The target is the RNA-binding protein KhpA, from an unclassified member of Candidatus Dependentiae. The binder is a nanobody, and both chains are numbered straight through from their first residue.

Target sequence: MIKDLVEYTIKKIVEEPEKVSVIETQEGKRIVLEVRVASVDVGKVIGKEGRTIKALRNMVSALSEKDSEFLLDVVEAK

Starting binder sequence: QVQLAESGGGLVQAGGSLRLSCAASGRDSIVLALGWFRQAPGKERDFVAGIRVFTRRTYYADSVKGRFTITRDNYKNTLYLQMDSLKPEDTAVYYCKGSYYDLDDDRPFDVWGQGTLVTVSS

Predicted starting complex, target first:
């Protein structure tokens, strides 16, 4: 599952992996992946020059079916 | 570095409509979220509507659901708030807010606009 791969990857790069969750929601023809991380870890997911979050989005795009659109965002976990 | 400027406020009769605009300018930062807040006289600044930029998800306060619509024009770098079926209770100063990530300082930051007054008469 793409969601599980994203969650696994994020847990490997953050300081507080126990606060990581990924919520998948179908919104019409789009699948939204909301990555929730601790406040201190938002920057690690984004990465220098946005390179990490861009790489995550590219990975998801490469693994998705041709007609699926995945959108990925990072937010602070509550 | 980022500056936000609201426009479109004014006086309108109850049941009327207005469209607010918020233009963003300044240096490159990663935009995470954009939103509208309002402050009525003697009250705190309250959330009205917001959008998460990467997912295009929109959020509304219960008091404005079905009447207000938030949209963003990426080409013009402008945030809009379409306000329909206006009520006297909607009278407030409306503020645009942006939540950004500063890549040089590796931290989030918020920017507020100057505000635009909306007055809804009975």
């Amino acid at each position: 599952m793409i969601k599980d791969l994203v969650e696994y990857t994020i847990k490997k790069i953050v300081e507080e992996p126990e606060k990581v969750s990924v919520i998948e929601t179908q919104e019409g023809k789009r699948i939204v992946l909301e990555v929730r991380v601790a406040s201190v870890d938002v920057g690690k997911v984004i990465g220098k020059e946005g390179r990490t979050i861009k790489a995550l989005r590219n990975m998801v795009s490469a693994l998705s079916e041709k007609d699926s659109e995945f959108l990925l965002d990072v937010v602070e976990a509550k | 570095q980022v500056q936000l400027a609201e426009s479109g406020g004014g006086l309108v009769q109850a049941g009327g409509s207005l469209r607010l605009s918020c233009a963003a300018s300044g240096r490159d930062s990663i935009v995470l979220a954009l939103g509208w807040f309002r402050q009525a006289p003697g009250k705190e600044r309250d959330f009205v509507a917001g959008i998460r930029v990467f997912t295009r998800r929109t959020y509304y306060a219960d008091s404005v659901k079905g009447r207000f619509t938030i949209t963003r024009d990426n080409y013009k770098n402008t945030l809009y708030l379409q306000m329909d079926s206006l009520k006297p209770e909607d009278t407030a100063v409306y503020y645009c807010k942006g939540s950004y990530y500063d890549l040089d300082d590796d931290r989030p930051f918020d920017v507020w606009g100057q505000g635009t007054l909306v007055t809804v008469s009975s």

Every structure and every change in binding described here was computed by a model that scores predicted interfaces; nothing was measured in a lab.

## Variant 1: Thr55Leu, Asp106Arg, Pro108Val

This variant made one swap in the binder's second CDR loop, Thr55Leu, and two in the third, Asp106Arg and Pro108Val. Under the three together, predicted affinity for the target went up by a large margin, and the variant became the working design.

The starting binder had no dependable docked arrangement, so there are no old contacts to compare. In the new model, Leu55 lay against the target's Val32, Leu71, Leu72 and Asp73. Arg106 formed a salt bridge with the target's Glu15, and its side chain hydrogen-bonded to the backbone of Val40, although the target's Lys44, of like charge, was also near. Val108 rested on Val42 and Glu76, and its own backbone hydrogen-bonded to Ser39. One likely contributor is charge: Asp106 would have repelled Glu15, while Arg106 attracts it. The model can't divide the gain among the three swaps.

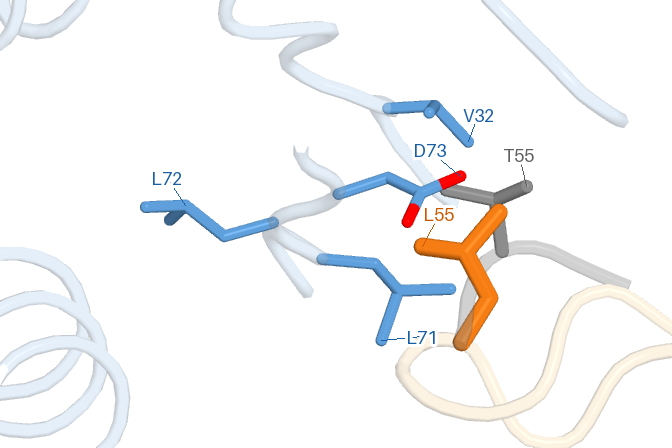
Thr55Leu in close-up, with the old side chain in gray, the new one in orange and the target's Val32, Leu71, Leu72 and Asp73 in blue. In every panel, a dashed line is a polar contact in that particular model; only those that persist from model to model count as bonds in the text.

## Variant 2: Phe54Tyr

Phe54Tyr sits in the second CDR loop, next door to Leu55. The swap left the binder's predicted hold on the target looser than in the working design, which stayed as it was.

Phe54 had nestled against the target's Ile46, Ile53 and Arg57, with its backbone hydrogen-bonded to Arg57. Tyr54 kept the backbone bond and both isoleucines but lost the side-chain contact with Arg57. Further off, the binder's Leu55 lost touch with Val32, and Tyr59 lost its hydrogen bond to Glu27. Tyrosine is phenylalanine plus a polar hydroxyl, which may be a poor match for the two greasy isoleucines.

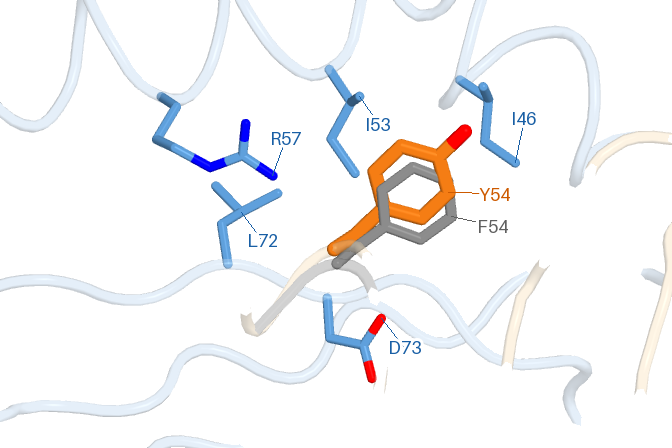
Phe54Tyr in close-up, with the target's Ile46, Ile53, Arg57, Leu72 and Asp73.

## Variant 3: Arg52Gln, Phe54Tyr, Arg57His, Arg106Val

Three of these swaps fall in the second CDR loop, and Arg106Val is in the third. Following them, the complex with the target was predicted to be far less stable, and the working design was kept.

The binder's arginines had each held an acidic partner on the target: Arg52 paired with Asp73, Arg57 with Glu27 and Arg106 with Glu15. Arg52 and Arg106 also hydrogen-bonded through their side chains to the backbones of Val74 and Val40. In the variant, the model found no docking it could trust, so none of these contacts could be counted on. Removing positive charge opposite acidic residues probably hurt, but four swaps at once hide which mattered most.

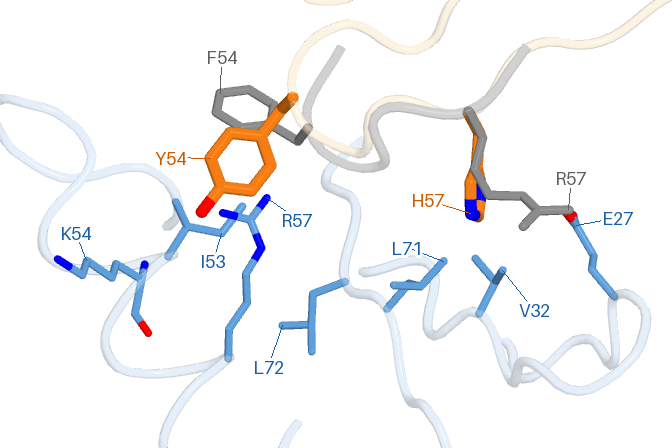
Phe54Tyr and Arg57His, with the variant laid onto the earlier design's pose, near the target's Glu27, Val32, Ile53, Lys54, Arg57, Leu71 and Leu72.

## Variant 4: Tyr101Lys, Arg106Gln, Val108Pro

All three swaps are in the third CDR loop, and Val108Pro restored the starting residue. Together they appeared strongly detrimental to binding in the model, so the working design carried on unchanged.

Tyr101 had sat against the target's Val42 and Gly43, its side chain hydrogen-bonded to Gly43's backbone. Arg106 had its salt bridge to Glu15, and Val108 its contacts with Val42 and Glu76 and its backbone bond to Ser39. No reliable placement of the loop survived. Glutamine is polar but uncharged, so it could not replace the salt bridge to Glu15, which may be part of the reason.

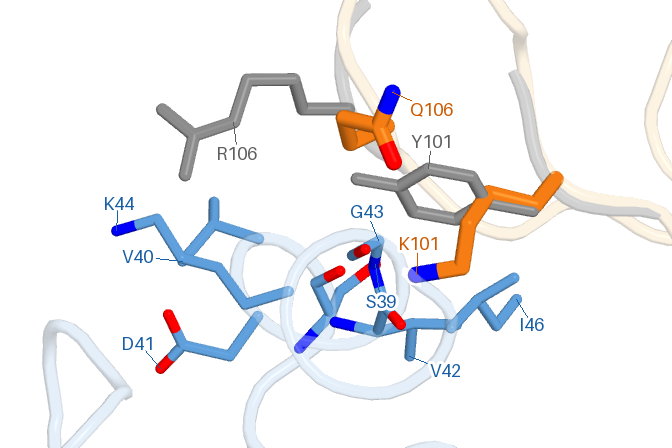
Tyr101Lys and Arg106Gln, with the variant laid onto the earlier design's pose, near the target's Ser39, Val40, Asp41, Val42, Gly43, Lys44 and Ile46.

## Variant 5: Arg106Phe

Here only the third CDR loop changed, at one position: Arg106Phe. Under this swap, predicted affinity for the target went down sharply, and the working design stayed in place.

Arg106 had paired with the target's Glu15, hydrogen-bonded to the backbone of Val40 and rested on Val40 as well. With phenylalanine there, the whole docked arrangement became unreliable. Because nothing else changed, the loss belongs to this position. Phenylalanine is bulky and greasy but carries no charge, so the likeliest reason is that it left Glu15 without a partner.

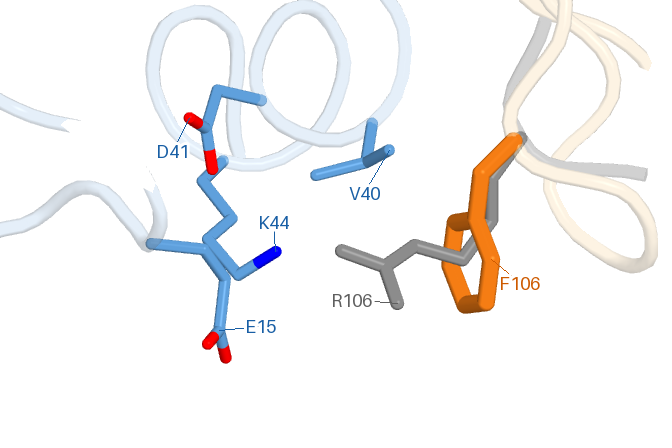
Arg106Phe in close-up, with the target's Glu15, Val40, Asp41 and Lys44.

## Variant 6: Ile30Gln, Leu55Tyr, Tyr101Trp

This variant touched all three CDR loops, with Ile30Gln in the first, Leu55Tyr in the second and Tyr101Trp in the third. The trio left the binder's predicted hold on the target much looser than before, and the working design was not replaced.

Ile30 had lain on the target's Ile46, Leu55 on Val32, Leu71, Leu72 and Asp73, and Tyr101 on Val42 and Gly43. None of these contacts could be placed with any certainty afterward. Glutamine at position 30 would set a polar group beside greasy Ile46, a plausible part of the trouble, but the three effects can't be separated.

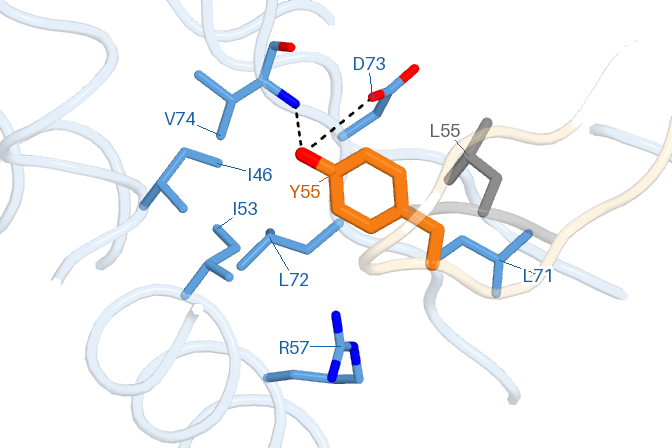
Leu55Tyr in close-up, with the target's Ile46, Ile53, Arg57, Leu71, Leu72, Asp73 and Val74.

## Variant 7: Arg52Lys, Tyr59Leu, Tyr101Phe

Arg52Lys and Tyr59Leu belong to the second CDR loop, Tyr101Phe to the third. Following these swaps, the complex with the target was predicted to be less stable, and the working design held its place.

This time the binder docked differently. Lys52 no longer paired with the target's Asp73 and only grazed Leu63. Leu59 touched nothing steadily, where Tyr59 had hydrogen-bonded to Glu27. Phe101 left Val42 and Gly43 for Thr9, Ala55 and Met59. Leucine and phenylalanine both lack tyrosine's hydroxyl, so neither side chain could make the old hydrogen bonds, which may have helped loosen the original arrangement.

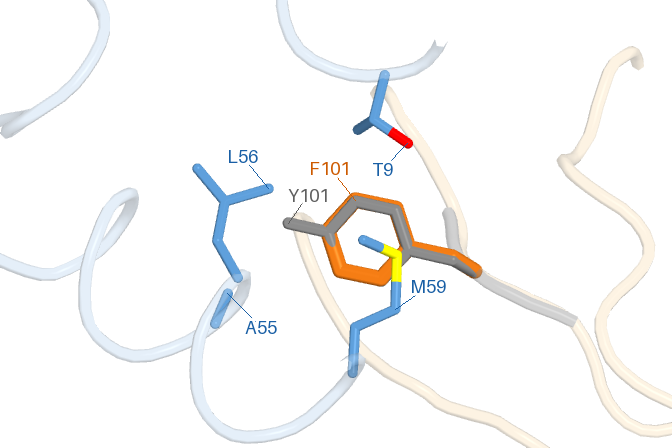
Tyr101Phe, with the old binder laid onto the new pose, near the target's Thr9, Ala55, Leu56 and Met59.

## Variant 8: Phe54Ile

Phe54Ile returned to the second CDR loop as a lone swap. It appeared beneficial to binding in the model, by a plain margin, and became the new working design.

Ile54 kept the contacts with the target's Ile46 and Ile53, and its backbone stayed hydrogen-bonded to Arg57. Its side chain no longer reached Arg57, and elsewhere the binder's Tyr101 gave up its hydrogen bond to Gly43's backbone. Counted that way, contacts were lost, so they don't explain the gain. A smaller side chain that is still greasy may simply fit better beside the two isoleucines.

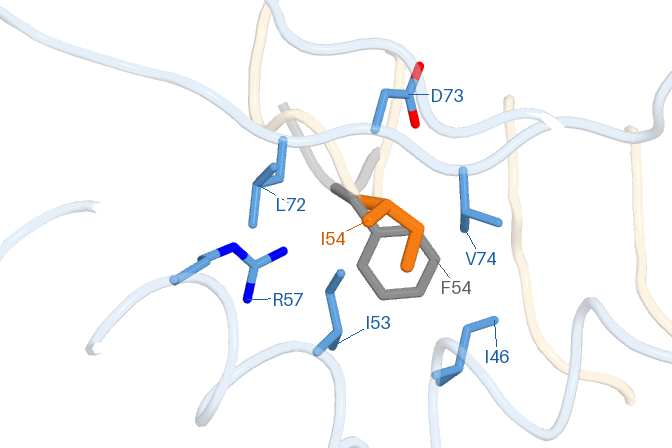
Phe54Ile in close-up, with the target's Ile46, Ile53, Arg57, Leu72, Asp73 and Val74.

## Variant 9: Ile54Val, Arg56Tyr, Arg107Met

Ile54Val and Arg56Tyr are in the second CDR loop, Arg107Met in the third. Under this set, predicted affinity for the target went down by a large margin, and the working design, now with Ile54, was retained.

Val54 kept its backbone bond to the target's Arg57 but moved off Ile46 and Ile53 and onto Val74. Arg56 had rested against Arg57 despite their like charges; Tyr56 made only slight contact there. Position 107 brushed Ser39 both before and after. Valine is one carbon shorter than isoleucine, which may be why it lost the two isoleucines, though the other swaps could have contributed.

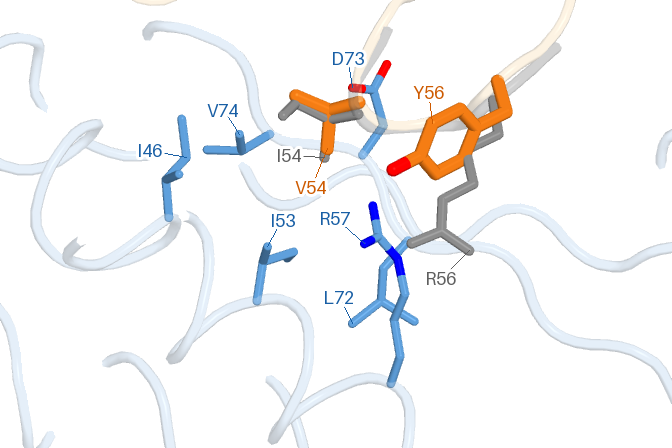
Ile54Val and Arg56Tyr in close-up, with the target's Ile46, Ile53, Arg57, Leu72, Asp73 and Val74.

## Variant 10: Leu34Met

Leu34Met is in the first CDR loop, at a position with no steady contact with the target. The swap left the binder's predicted hold on the target looser than in the working design, which remained the one to beat.

Met34 did not touch the target either. The visible change was elsewhere: the binder's Tyr59 lost its hydrogen bond to the target's Glu27. The effect therefore looks indirect, perhaps because methionine's different shape disturbed the residues around it, but the contacts don't show how.

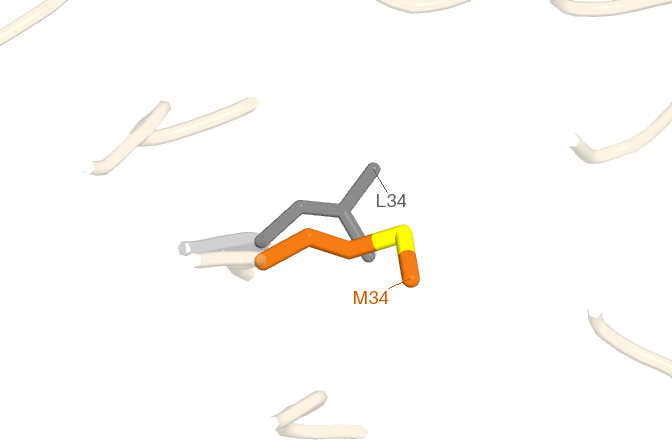
Leu34Met in close-up, with no target residue close enough to be drawn.

## Variant 11: Asp104Asn

Asp104Asn sits in the third CDR loop and trades a negative charge for a neutral side chain of similar size. Following it, the complex with the target was predicted to be about equally stable, so the working design was left alone.

Neither Asp104 nor Asn104 had a steady contact with the target. That is probably why losing the charge made so little difference.

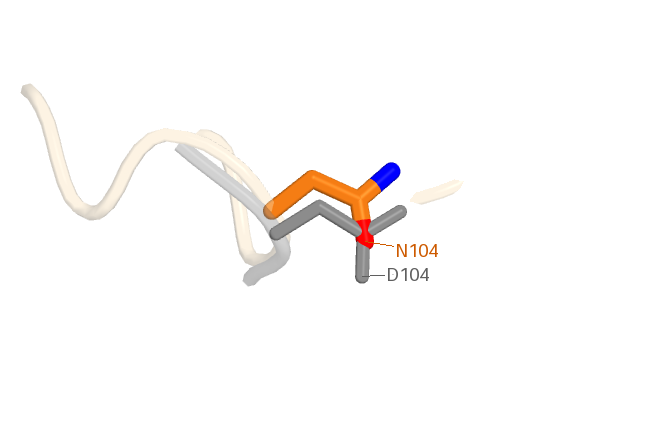
Asp104Asn in close-up, with no target residue close enough to be drawn.

## Variant 12: Leu55Gly, Arg57His, Tyr101Phe, Arg106Gln

The first two swaps are in the second CDR loop, the other two in the third. As a group they appeared severely detrimental to binding in the model, and the working design went forward unaltered.

In that design, Leu55 covered the target's Val32, Leu71 and Asp73, Arg57 paired with Glu27, and Arg106 paired with Glu15. Tyr101 lay on Val42 and Gly43, and its side chain now hydrogen-bonded to Val40's backbone. All of this became uncertain. Glycine has no side chain with which to cover the greasy patch, a likely handicap, but one of four.

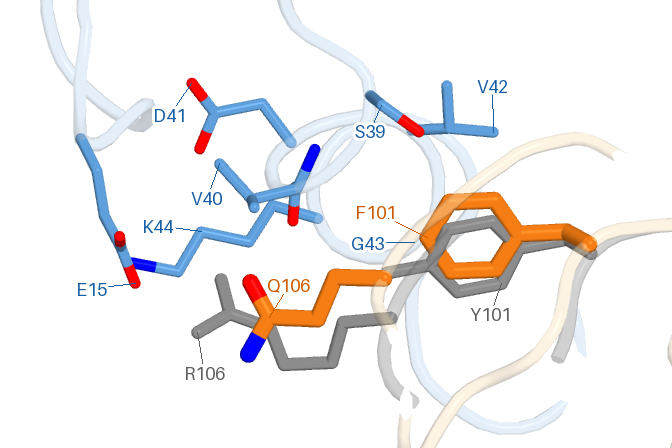
Arg106Gln and Tyr101Phe, with the variant laid onto the earlier design's pose, near the target's Glu15, Ser39, Val40, Asp41, Val42, Gly43 and Lys44.

## Variant 13: Arg52Pro, Arg56Leu, Tyr59Asp, Tyr101Val

Three swaps landed in the second CDR loop, with Tyr101Val in the third. Under all four, predicted affinity for the target fell a long way, and the working design was kept.

Arg52 had paired with the target's Asp73, Tyr59 had rested on Glu27 and hydrogen-bonded to it, and Tyr101 had held Val40, Val42 and Gly43. The model could not settle on a replacement arrangement. Aspartate at position 59 would put a negative charge near Glu27, also negative, and that repulsion may account for some of the damage.

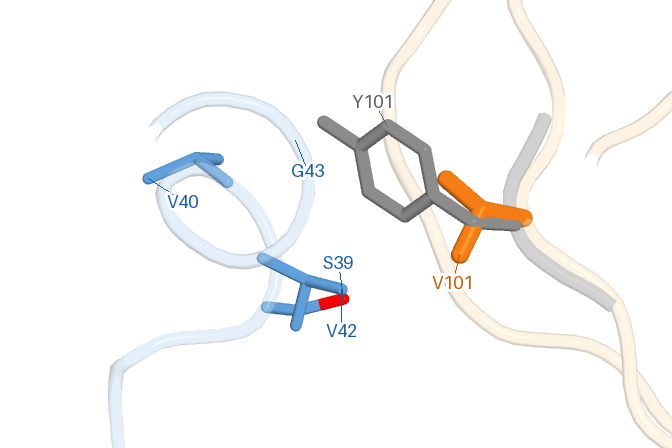
Tyr101Val, with the variant laid onto the earlier design's pose, near the target's Ser39, Val40, Val42 and Gly43.

## Variant 14: Arg56Gly, Asp104Asn, Asp105Ala, Phe109Tyr

Arg56Gly is in the second CDR loop, and the other three swaps are in the third. The set left the binder's predicted hold on the target plainly tighter than before, and this variant became the working design.

Of the four original residues, only Arg56 had touched the target, lying against Arg57. Gly56 made no steady contact, and neither did the new residues at 104, 105 and 109. Removing a positive charge from beside the target's positive Arg57 may have eased some repulsion. Asp104Asn had changed little on its own, but no variant isolates the other three, so the credit stays shared.

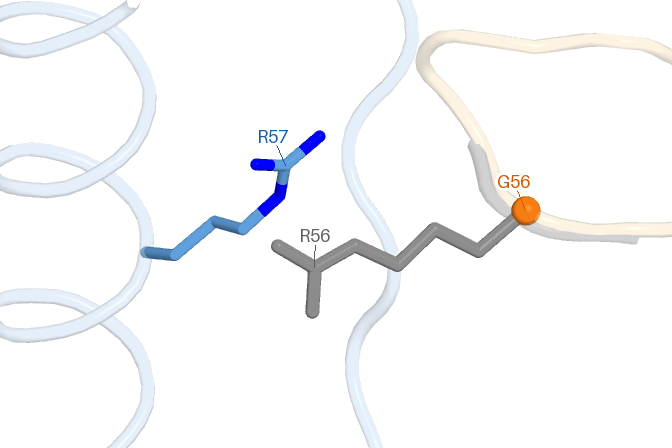
Arg56Gly in close-up, with the target's Arg57.

## Variant 15: Arg52Gln, Leu55Ala, Arg106Lys, Arg107Leu

This variant split evenly between the second CDR loop, at 52 and 55, and the third, at 106 and 107. Following the swaps, the complex with the target was predicted to be far less stable, and the working design did not change.

Arg52's salt bridge to the target's Asp73, Leu55's cover over Val32, Leu71 and Asp73, and Arg106's hold on Glu15 and Val40 all lost their dependable placement. Arg107 had only brushed Ser39. Alanine is much smaller than leucine and would cover less of the greasy patch, a probable weakness. Lys106 kept the positive charge, yet the group still failed in the model.

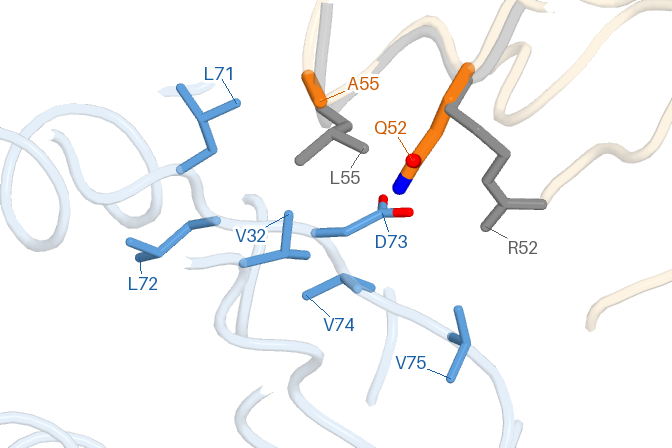
Leu55Ala and Arg52Gln, with the variant laid onto the earlier design's pose, near the target's Val32, Leu71, Leu72, Asp73, Val74 and Val75.

## Variant 16: Ile30Arg, Leu32Ile, Ile54Phe, Leu55Met

Two swaps fell in the first CDR loop and two in the second, with Ile54Phe restoring an earlier residue. Together they appeared highly detrimental to binding in the model, and the working design stood.

Ile30 and Ile54 had both rested on the target's Ile46, Leu32 on Val42, and Leu55 on Val32, Leu71 and Asp73. None of that could be located reliably in the variant. Arg30 would bring a charge up to greasy Ile46, one plausible cost. Phe54 had been workable in an earlier design, so it is unlikely to explain the collapse alone.

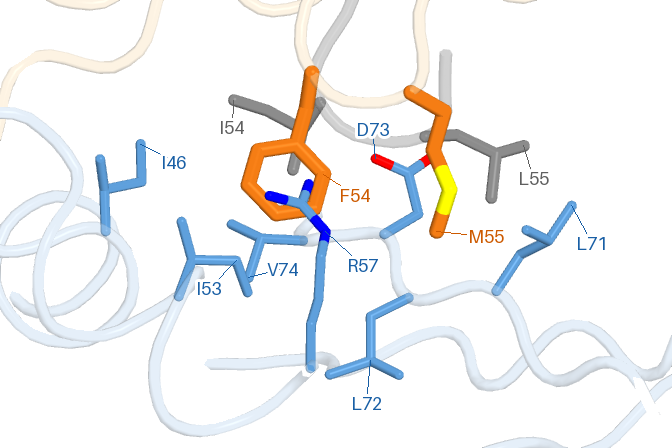
Ile54Phe and Leu55Met, with the variant laid onto the earlier design's pose, near the target's Ile46, Ile53, Arg57, Leu71, Leu72, Asp73 and Val74.

## Variant 17: Leu55Tyr, Arg57Asp, Tyr101Met

Leu55Tyr and Arg57Asp are in the second CDR loop, Tyr101Met in the third. Under the three swaps, predicted affinity for the target dropped heavily, and the working design was carried on.

Arg57 had bridged to the target's Glu27 and lain on Leu71, even with the target's Arg30 close by. Asp57 reverses that charge, so attraction to Glu27 would turn into repulsion, a likely part of the loss. Leu55's and Tyr101's contacts became unreliable too, leaving the shares unknown.

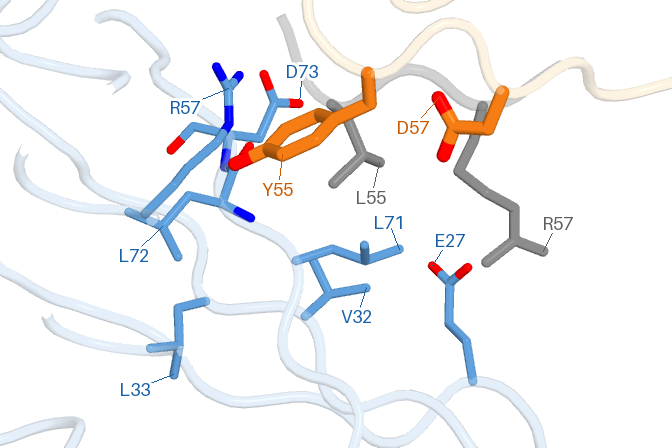
Leu55Tyr and Arg57Asp, with the variant laid onto the earlier design's pose, near the target's Glu27, Val32, Leu33, Arg57, Leu71, Leu72 and Asp73.

## Variant 18: Ile30Lys

Ile30Lys changed a single residue in the first CDR loop. It left the binder's predicted hold on the target looser than in the working design, which was not replaced.

Lys30 still lay against the target's Ile46, just as Ile30 had, so the list of contacts doesn't register the loss. The nature of the contact did change: a charged side chain now met a greasy one, which is probably less favorable than isoleucine against isoleucine.

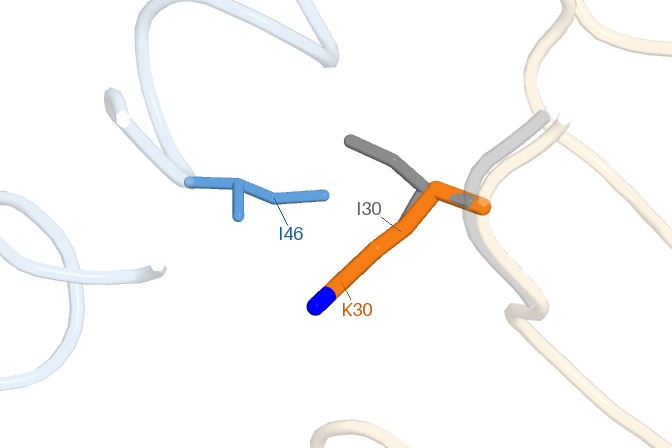
Ile30Lys in close-up, with the target's Ile46.

## Variant 19: Leu32Gln, Arg52Tyr, Ile54Val, Arg107Ser

These swaps covered the first CDR loop at 32, the second at 52 and 54, and the third at 107. Following them, the complex with the target was predicted to be much less stable, and the working design was kept.

Leu32 had rested on the target's Val42, Arg52 had paired with Asp73, and Ile54 had met Ile46 while its backbone bonded to Arg57. The model could no longer place any of them with confidence. Tyrosine has no positive charge to offer Asp73, which may have contributed, but the four swaps can't be told apart.

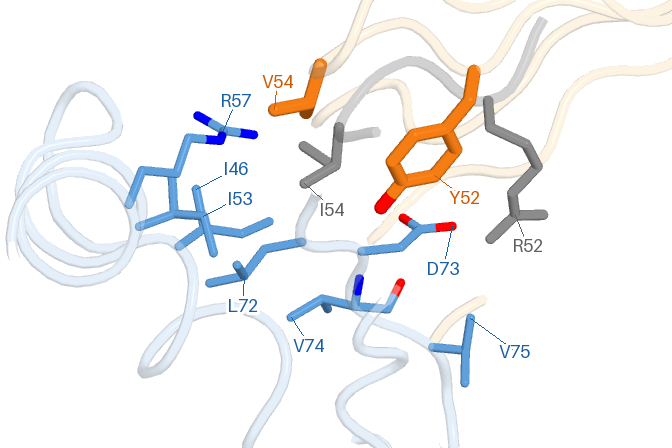
Ile54Val and Arg52Tyr, with the variant laid onto the earlier design's pose, near the target's Ile46, Ile53, Arg57, Leu72, Asp73, Val74 and Val75.

## What this target wants from a binder

The best design overall was the one reached with Arg56Gly, Asp104Asn, Asp105Ala and Phe109Tyr, built on the earlier gains at 54, 55, 106 and 108. It was predicted to bind far better than the start.

Final binder sequence: QVQLAESGGGLVQAGGSLRLSCAASGRDSIVLALGWFRQAPGKERDFVAGIRVILGRTYYADSVKGRFTITRDNYKNTLYLQMDSLKPEDTAVYYCKGSYYDLNARRVYDVWGQGTLVTVSS

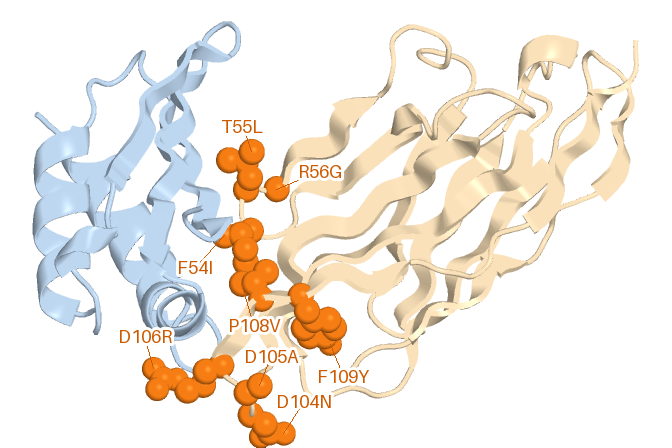
The whole final complex, with the target in pale blue, the binder in pale orange and the side chains that differ from the start as orange spheres.

The predictions favor positive side chains opposite the target's acidic residues: Arg106 for Glu15, Arg57 for Glu27 and Arg52 for Asp73. The case is firmest at 106, where one swap to phenylalanine undid the docking. Losses at 52 and 57 always came with other edits. Lysine did not rescue 52 or 106, though never tested alone, so charge by itself may not be enough.

Between those anchors, the predictions favor greasy side chains of the right size. Isoleucine did best at 54, ahead of phenylalanine, with tyrosine worse still; valine appeared only in losing groups. Isoleucine at 30 beat lysine in a direct comparison. Leu55, Leu32 and Val108 also look worth keeping, on less certain evidence, since their replacements were never tried alone. The same caution applies to Tyr59 and Tyr101, whose side chains combine surface contact with a hydrogen bond; every group that replaced either one scored worse.

What to avoid, as far as the model can tell, is negative charge near Glu15 or Glu27, polar or charged groups against Ile46, and casual changes at Leu34, which matters without touching the target. Positions 56, 104, 105 and 109 tolerated change as a group, and glycine at 56 removes a positive charge from beside the target's Arg57.